User: The target is a metalloprotease from Arthrobacter, possibly just one domain of it: MKLIIFRGGGFAGMVARTELDAKSLPRDDAKTFASEIARANLRDEPPPVPEKSWPDAQHYELCLEESGPTLNVRYSEESLPEDVRLLMAWVDGRPERVESIGP

The starting minibinder has 94 residues: GPLSLEEIAERVIELAEEFKRLFREWLRRHVKRIFEEAREAGLGGEAAARFIRRKLDFLMDQAEFDIRITVLYIENFVDRSLERRFGVRFRRRR

Structure prediction before any mutation:
Amino acid sequence: MKLIIFRGGGFAGMVARTELDAKSLPRDDAKTFASEIARANLRDEPPPVPEKSWPDAQHYELCLEESGPTLNVRYSEESLPEDVRLLMAWVDGRPERVESIGP
Amino acid sequence: GPLSLEEIAERVIELAEEFKRLFREWLRRHVKRIFEEAREAGLGGEAAARFIRRKLDFLMDQAEFDIRITVLYIENFVDRSLERRFGVRFRRRR
Repeated sequence: MKLIIFRGGGFAGMVARTELDAKSLPRDDAKTFASEIARANLRDEPPPVPEKSWPDAQHYELCLEESGPTLNVRYSEESLPEDVRLLMAWVDGRPERVESIGP
Repeated sequence: GPLSLEEIAERVIELAEEFKRLFREWLRRHVKRIFEEAREAGLGGEAAARFIRRKLDFLMDQAEFDIRITVLYIENFVDRSLERRFGVRFRRRR
């Protein structure tokens, strides 16, 4: 189980990539990670992106890699579900995460 | 050719000033938008205050993330510049 988060639209004008692999976590933390992912309901249909979204709104893409096909889901700042926000905040608190600035 | 140490330092300062300017402009636009959203939703009194507080909390989390990314960008710039100048190789940060 690996989660990859792409973030764009921040003030620096860069696409940031955050990756967390459950294999890098202690067993109890890997369980929490799986629980946070399940709570986020990433397979749910994402809320509609507004046609006239605010130009400075941030956007997110989450890529979940498990034993099945990779799940990709996109959110705008305006449509970001609370449980997805909490998942990202939990990942951001982990020292085991890998951050990079994408192309 | 490779940048001199003085040019690396100058570029770092230029990047920091640009990121500071971009952050202030971004913050101004987002705070203005949050207040507009509360008004457009017809919120007043305590409901408006709670809405604005929630939105500002999220905005500050976004700001902290973006600030960390700008630091990573500058660190990568310095690492790449030093590697090029001195023929060394550093452990990747990302």

Where do they meet?

Reply: Two binder helices lie against the target. Binder F19, F23 and W26 in helix 1, with D66, I67 and T70 in helix 2, surround a target loop carrying F11, A12 and M14. Further along helix 1, R29, H30 and R33 meet target W54 and D56. Helix 2 also crosses the target's strands at A16, Y60 and I101.

All structures and outcomes here are computed predictions, with no lab measurement behind them. Each design is compared with the baseline, the best design up to that point.

User: What does F65Y in helix 2 do?

Reply: It ranks far worse. Binder F65 rests against target R7 and A16, and tyrosine adds a hydroxyl that may be hard to accommodate there. That is only an inference, since the changed binder cannot be placed reliably on the target. F65 stays.

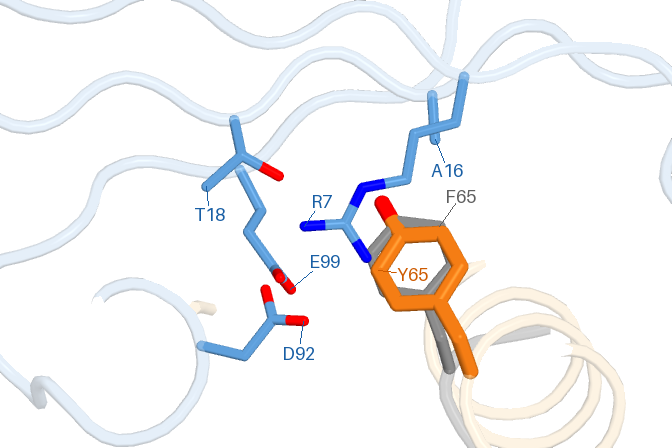
F65Y, with the old side chain in gray, the new one in orange, and target R7, A16, T18, D92 and E99 in blue. Only one of the repeated predictions is pictured each time, with dashes for its possible hydrogen bonds; a bond that most other predictions lack is treated as absent in the text.

User: And I67M with L72A, both in helix 2?

Reply: The pair is predicted to impair binding severely and is dropped. In the baseline, binder I67 touches target F11, while binder L72 lies on target E99 and I101. Methionine is more flexible and alanine much smaller, so either could loosen the packing, but the new arrangement is too uncertain to tell.

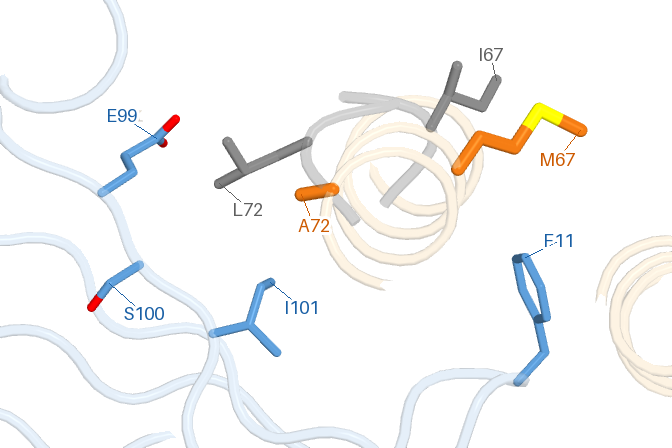
I67M and L72A, with target F11, E99, S100 and I101.

User: How does H30I in helix 1 fare?

Reply: It ranks far worse, leaving the starting design as the baseline. Binder H30 leans on target W54 and hydrogen bonds to the backbone of target D56. An isoleucine side chain cannot make that bond, which suggests polarity matters here, though there is no trustworthy model of the new complex to check.

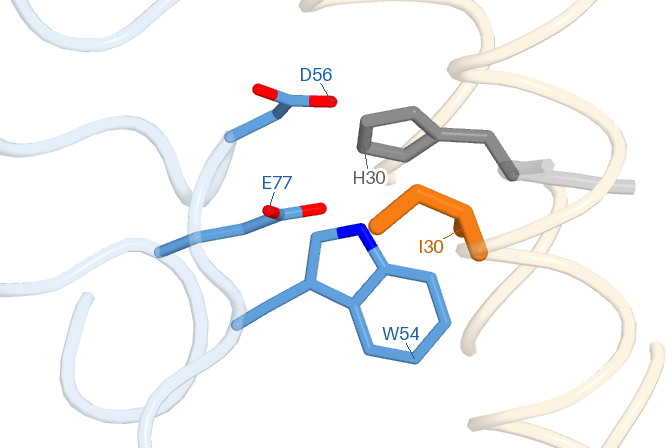
H30I, with target W54, D56 and E77.

User: What about D66E and E75D, in helix 2?

Reply: This design ranks better and becomes the baseline. Binder D66 sits against target G10 and F11, hydrogen bonding to the F11 backbone and to target Q58. E66 keeps those loop contacts and trades Q58 for the backbone of target A12, while binder Q62 gains a hydrogen bond to target E77. Glutamate's extra reach plausibly suits the loop. Binder position 75 has no lasting contact either way, but the changes come together, so neither can claim the gain.

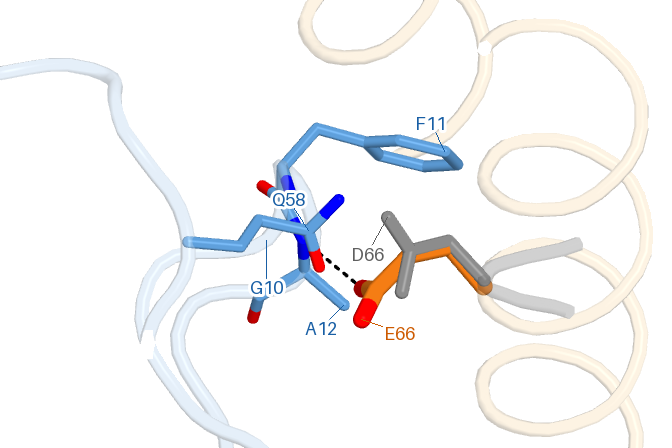
D66E, with target G10, F11, A12 and Q58.

User: What if F23L in helix 1 is combined with the reversal E66D?

Reply: That ranks worse, so F23 and E66 stay. Binder L23 still touches target F11, but D66 lacks the bond to target A12, and binder Q62 lets go of target E77. This fits a preference for the longer acid, although losing an aromatic ring beside F11 could also be responsible.

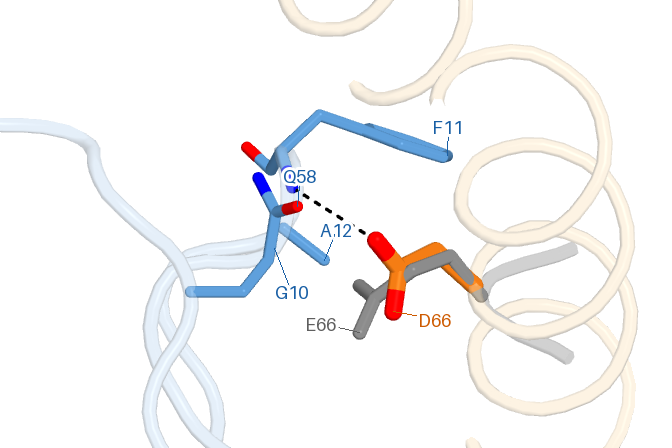
E66D, with target G10, F11, A12 and Q58.

User: What happens with H30K in helix 1?

Reply: It is predicted to improve binding and is carried forward. In this baseline, binder H30 only touches target W54. Lysine keeps that contact, hydrogen bonds to the backbone of target D56 and forms a salt bridge with target E77. Its long chain and charged tip seem to suit a site with both a ring and an acid. The gain comes even though binder E66 loses its backbone hydrogen bonds and binder Q62 stops packing against target Q58.

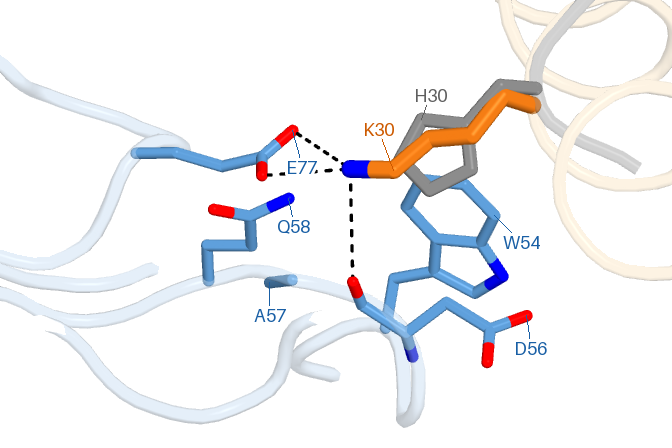
H30K, with target W54, D56, Q58 and E77.

User: And R80D, further along helix 2?

Reply: It ranks better, and D80 joins the baseline. Neither side chain has a persistent contact with the target. Elsewhere, binder E66 regains its bond to the backbone of target F11, and binder L72 loses contact with target E99. An indirect effect of reversing the charge is possible, but the contacts offer no clear explanation.

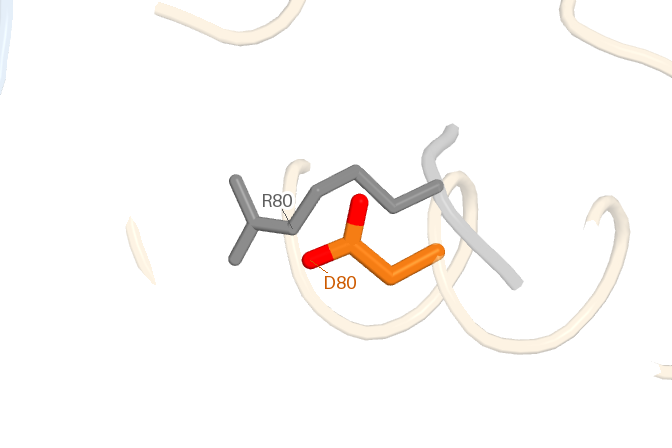
R80D, with no target residue near enough to draw.

User: How do F23I in helix 1 and Q62G in helix 2 do together?

Reply: They rank worse, and neither is kept. Binder I23 still meets target F11, but glycine gives up Q62's hydrogen bonds to target Y60 and E77, and binder E66 loses its backbone bond. Glycine also tends to destabilize helices. That makes Q62G a plausible cause, though its effect cannot be separated from that of F23I.

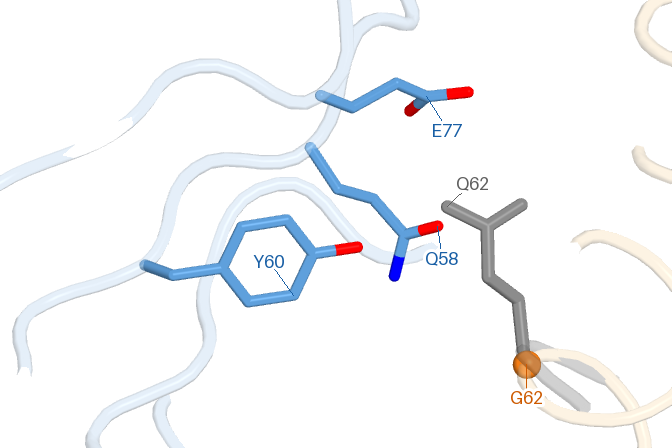
Q62G, with target Q58, Y60 and E77.

User: What does R33Y in helix 1 do?

Reply: The ranking is about the same, so R33 stays. Both side chains lie against target W54. Tyrosine also touches and hydrogen bonds to target D56, and binder K30 settles against D56 too, but these added contacts bring no clear predicted benefit.

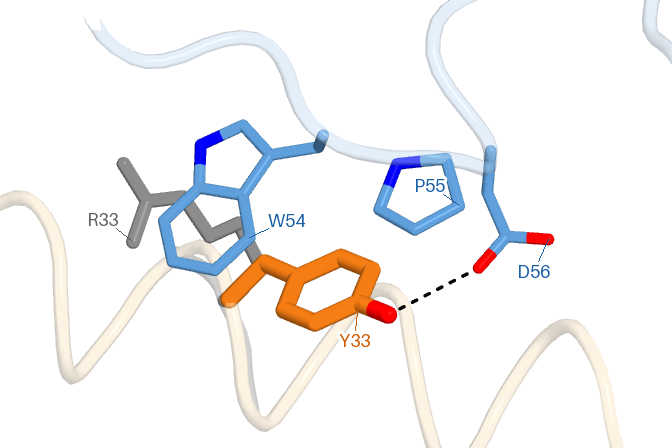
R33Y, with target W54, P55 and D56.

User: And R33T at the same position?

Reply: Predicted binding is essentially unchanged, and the baseline stands. The smaller threonine still reaches target W54. Binder K30 shifts its packing from W54 to target D56, while binder E36 and E37 pick up contacts with W54. Position 33 appears tolerant, perhaps because its neighbors can share that ring.

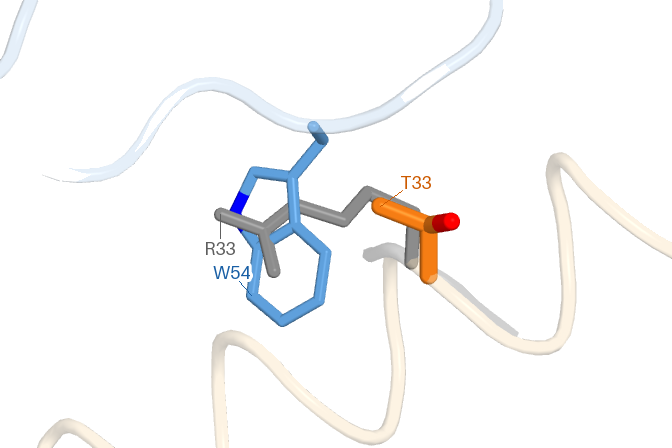
R33T, with target W54.

User: What about K30R in helix 1?

Reply: It ranks about level with the baseline, which keeps K30. Arginine reproduces lysine's contacts with target W54, the D56 backbone and E77, suggesting that either long, positive side chain serves. Binder F58 loses contact with target E77 and binder E66 loses its backbone bond, at no evident cost.

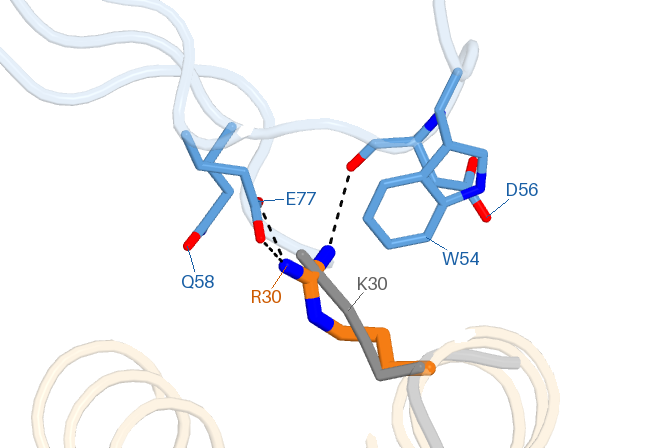
K30R, with target W54, D56, Q58 and E77.

User: How does F19H with R33V, both in helix 1, turn out?

Reply: This design ranks far worse and is set aside. Binder F19 covers target A12 and M14, whereas the more polar histidine moves to target F11. Binder E66 loses its bond to F11, and binder T70 no longer touches that residue. V33 keeps contact with target W54, though binder K30 loses it. Given the tolerance at position 33, F19H is the likelier cause, but neither change is tested alone.

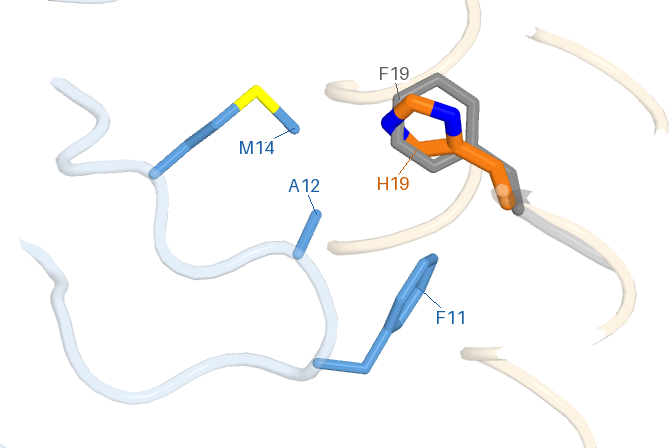
F19H, with target F11, A12 and M14.

User: And R53K in helix 2?

Reply: It is predicted to impair binding, so R53 remains. The charge is conserved, and neither residue engages the target consistently. Binder F58 loses contact with target E77 and binder E66 loses its backbone bond, but K30R has the same losses without a penalty. The contacts do not explain this result.

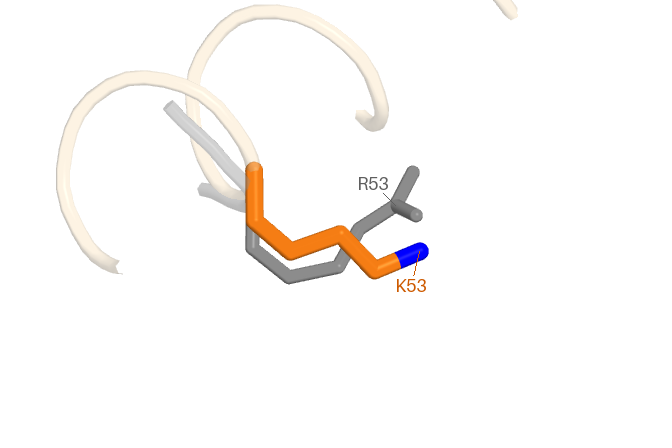
R53K, with no target residue close enough to show.

User: What comes of S4E, in a binder loop, together with F65Y in helix 2?

Reply: The combination ranks far worse and is discarded. Binder position 4 has no stable contact before or after. Y65 stays on target R7 and A16 and adds a hydrogen bond to target T18. Binder F19 and L72 gain contacts with target F11 and E99, respectively, while binder E66 loses its backbone bond. Since F65Y alone also ranks far worse, the hydroxyl seems unwelcome even when it finds a partner, though S4E may contribute.

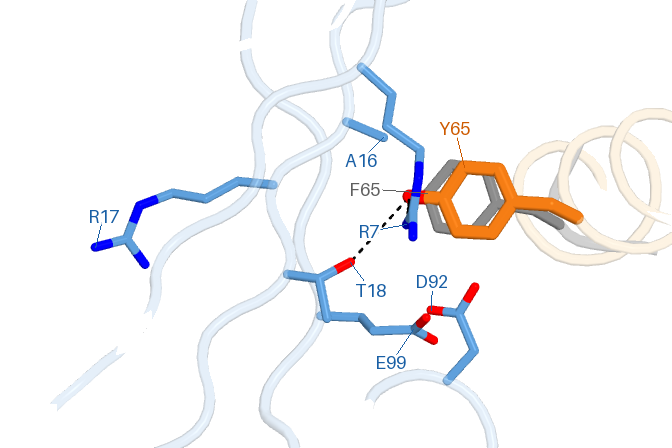
F65Y, with target R7, A16, T18, D92 and E99.

User: What about K30M in helix 1 with Y73Q in helix 2?

Reply: Predicted binding is greatly impaired, and the baseline holds. Methionine still lies against target W54 but lacks lysine's bond to the D56 backbone and its salt bridge with E77. Binder Y73 spans target M14 and I101, whereas glutamine reaches only M14. Binder F19 also slips from target A12 and M14 to F11. Losing the charge, the aromatic surface or both could account for the drop.

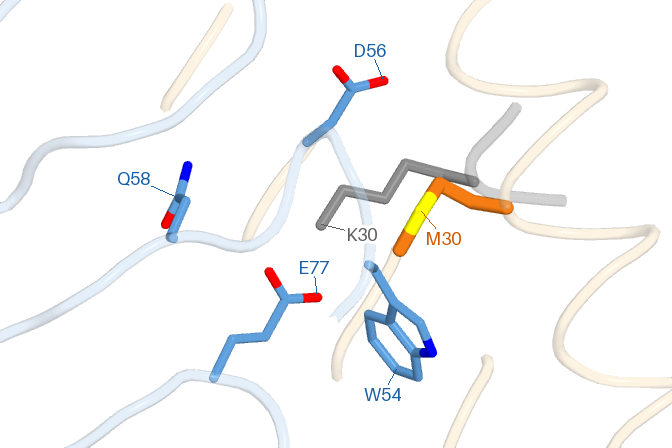
K30M, with target W54, D56, Q58 and E77.

User: And L72A by itself, in helix 2?

Reply: It ranks worse, so L72 is retained. In this baseline, the leucine rests on target S100 and I101, while alanine only grazes I101. The shorter side chain probably leaves that part of the strand poorly covered.

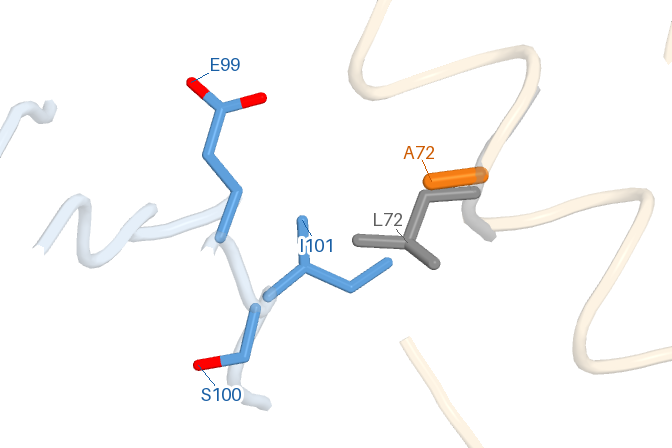
L72A, with target E99, S100 and I101.

User: Which design is best overall?

Reply: The one carrying H30K, D66E, E75D and R80D. It ranks far better than the start, and its interface is predicted with confidence. Its sequence is: GPLSLEEIAERVIELAEEFKRLFREWLRRKVKRIFEEAREAGLGGEAAARFIRRKLDFLMDQAEFEIRITVLYIDNFVDDSLERRFGVRFRRRR

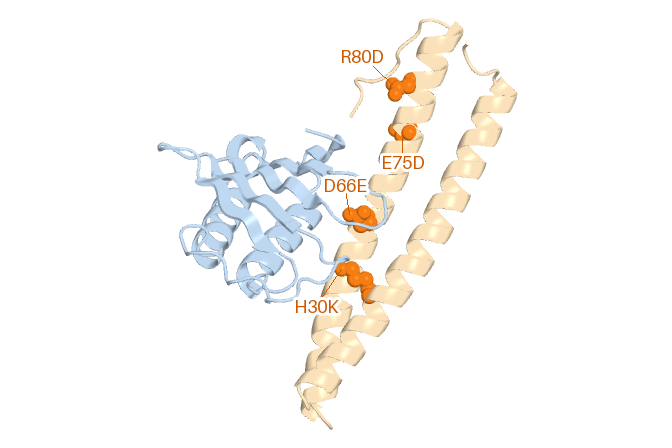
The whole final complex, with the target in pale blue, the binder in pale orange and the side chains that differ from the start as orange spheres.

User: What does this target want from a binder?

Reply: The predictions favor hydrophobic cover for the target's F11 loop and nearby strands. Binder F19, F23, W26 and I67 enclose the loop, F65 lies over target R7 and A16, and binder I69, L72 and Y73 cover target I101. Single changes support phenylalanine over tyrosine at 65 and leucine over alanine at 72. The case for keeping F19, F23, I67 and Y73 rests on paired changes.

Among polar contacts, the clearest preference is for lysine or arginine at binder position 30, reaching past target W54 to the D56 backbone and E77. Paired changes also point to glutamate at 66, against the loop backbone, and glutamine at 62, bonding to target Y60 and E77. Binder R29, D61 and R68 form modelled salt bridges, but their importance is untested.

The predictions disfavor uncharged, hydrophobic side chains at binder position 30, a hydroxyl at 65 and, less certainly, polar replacements at 19 and 73 or glycine at 62. Position 33 accepts quite different side chains, with no reward for extra contacts. Away from the interface, the predictions favor keeping arginine at 53 and placing aspartate at 80, for reasons the contacts do not reveal.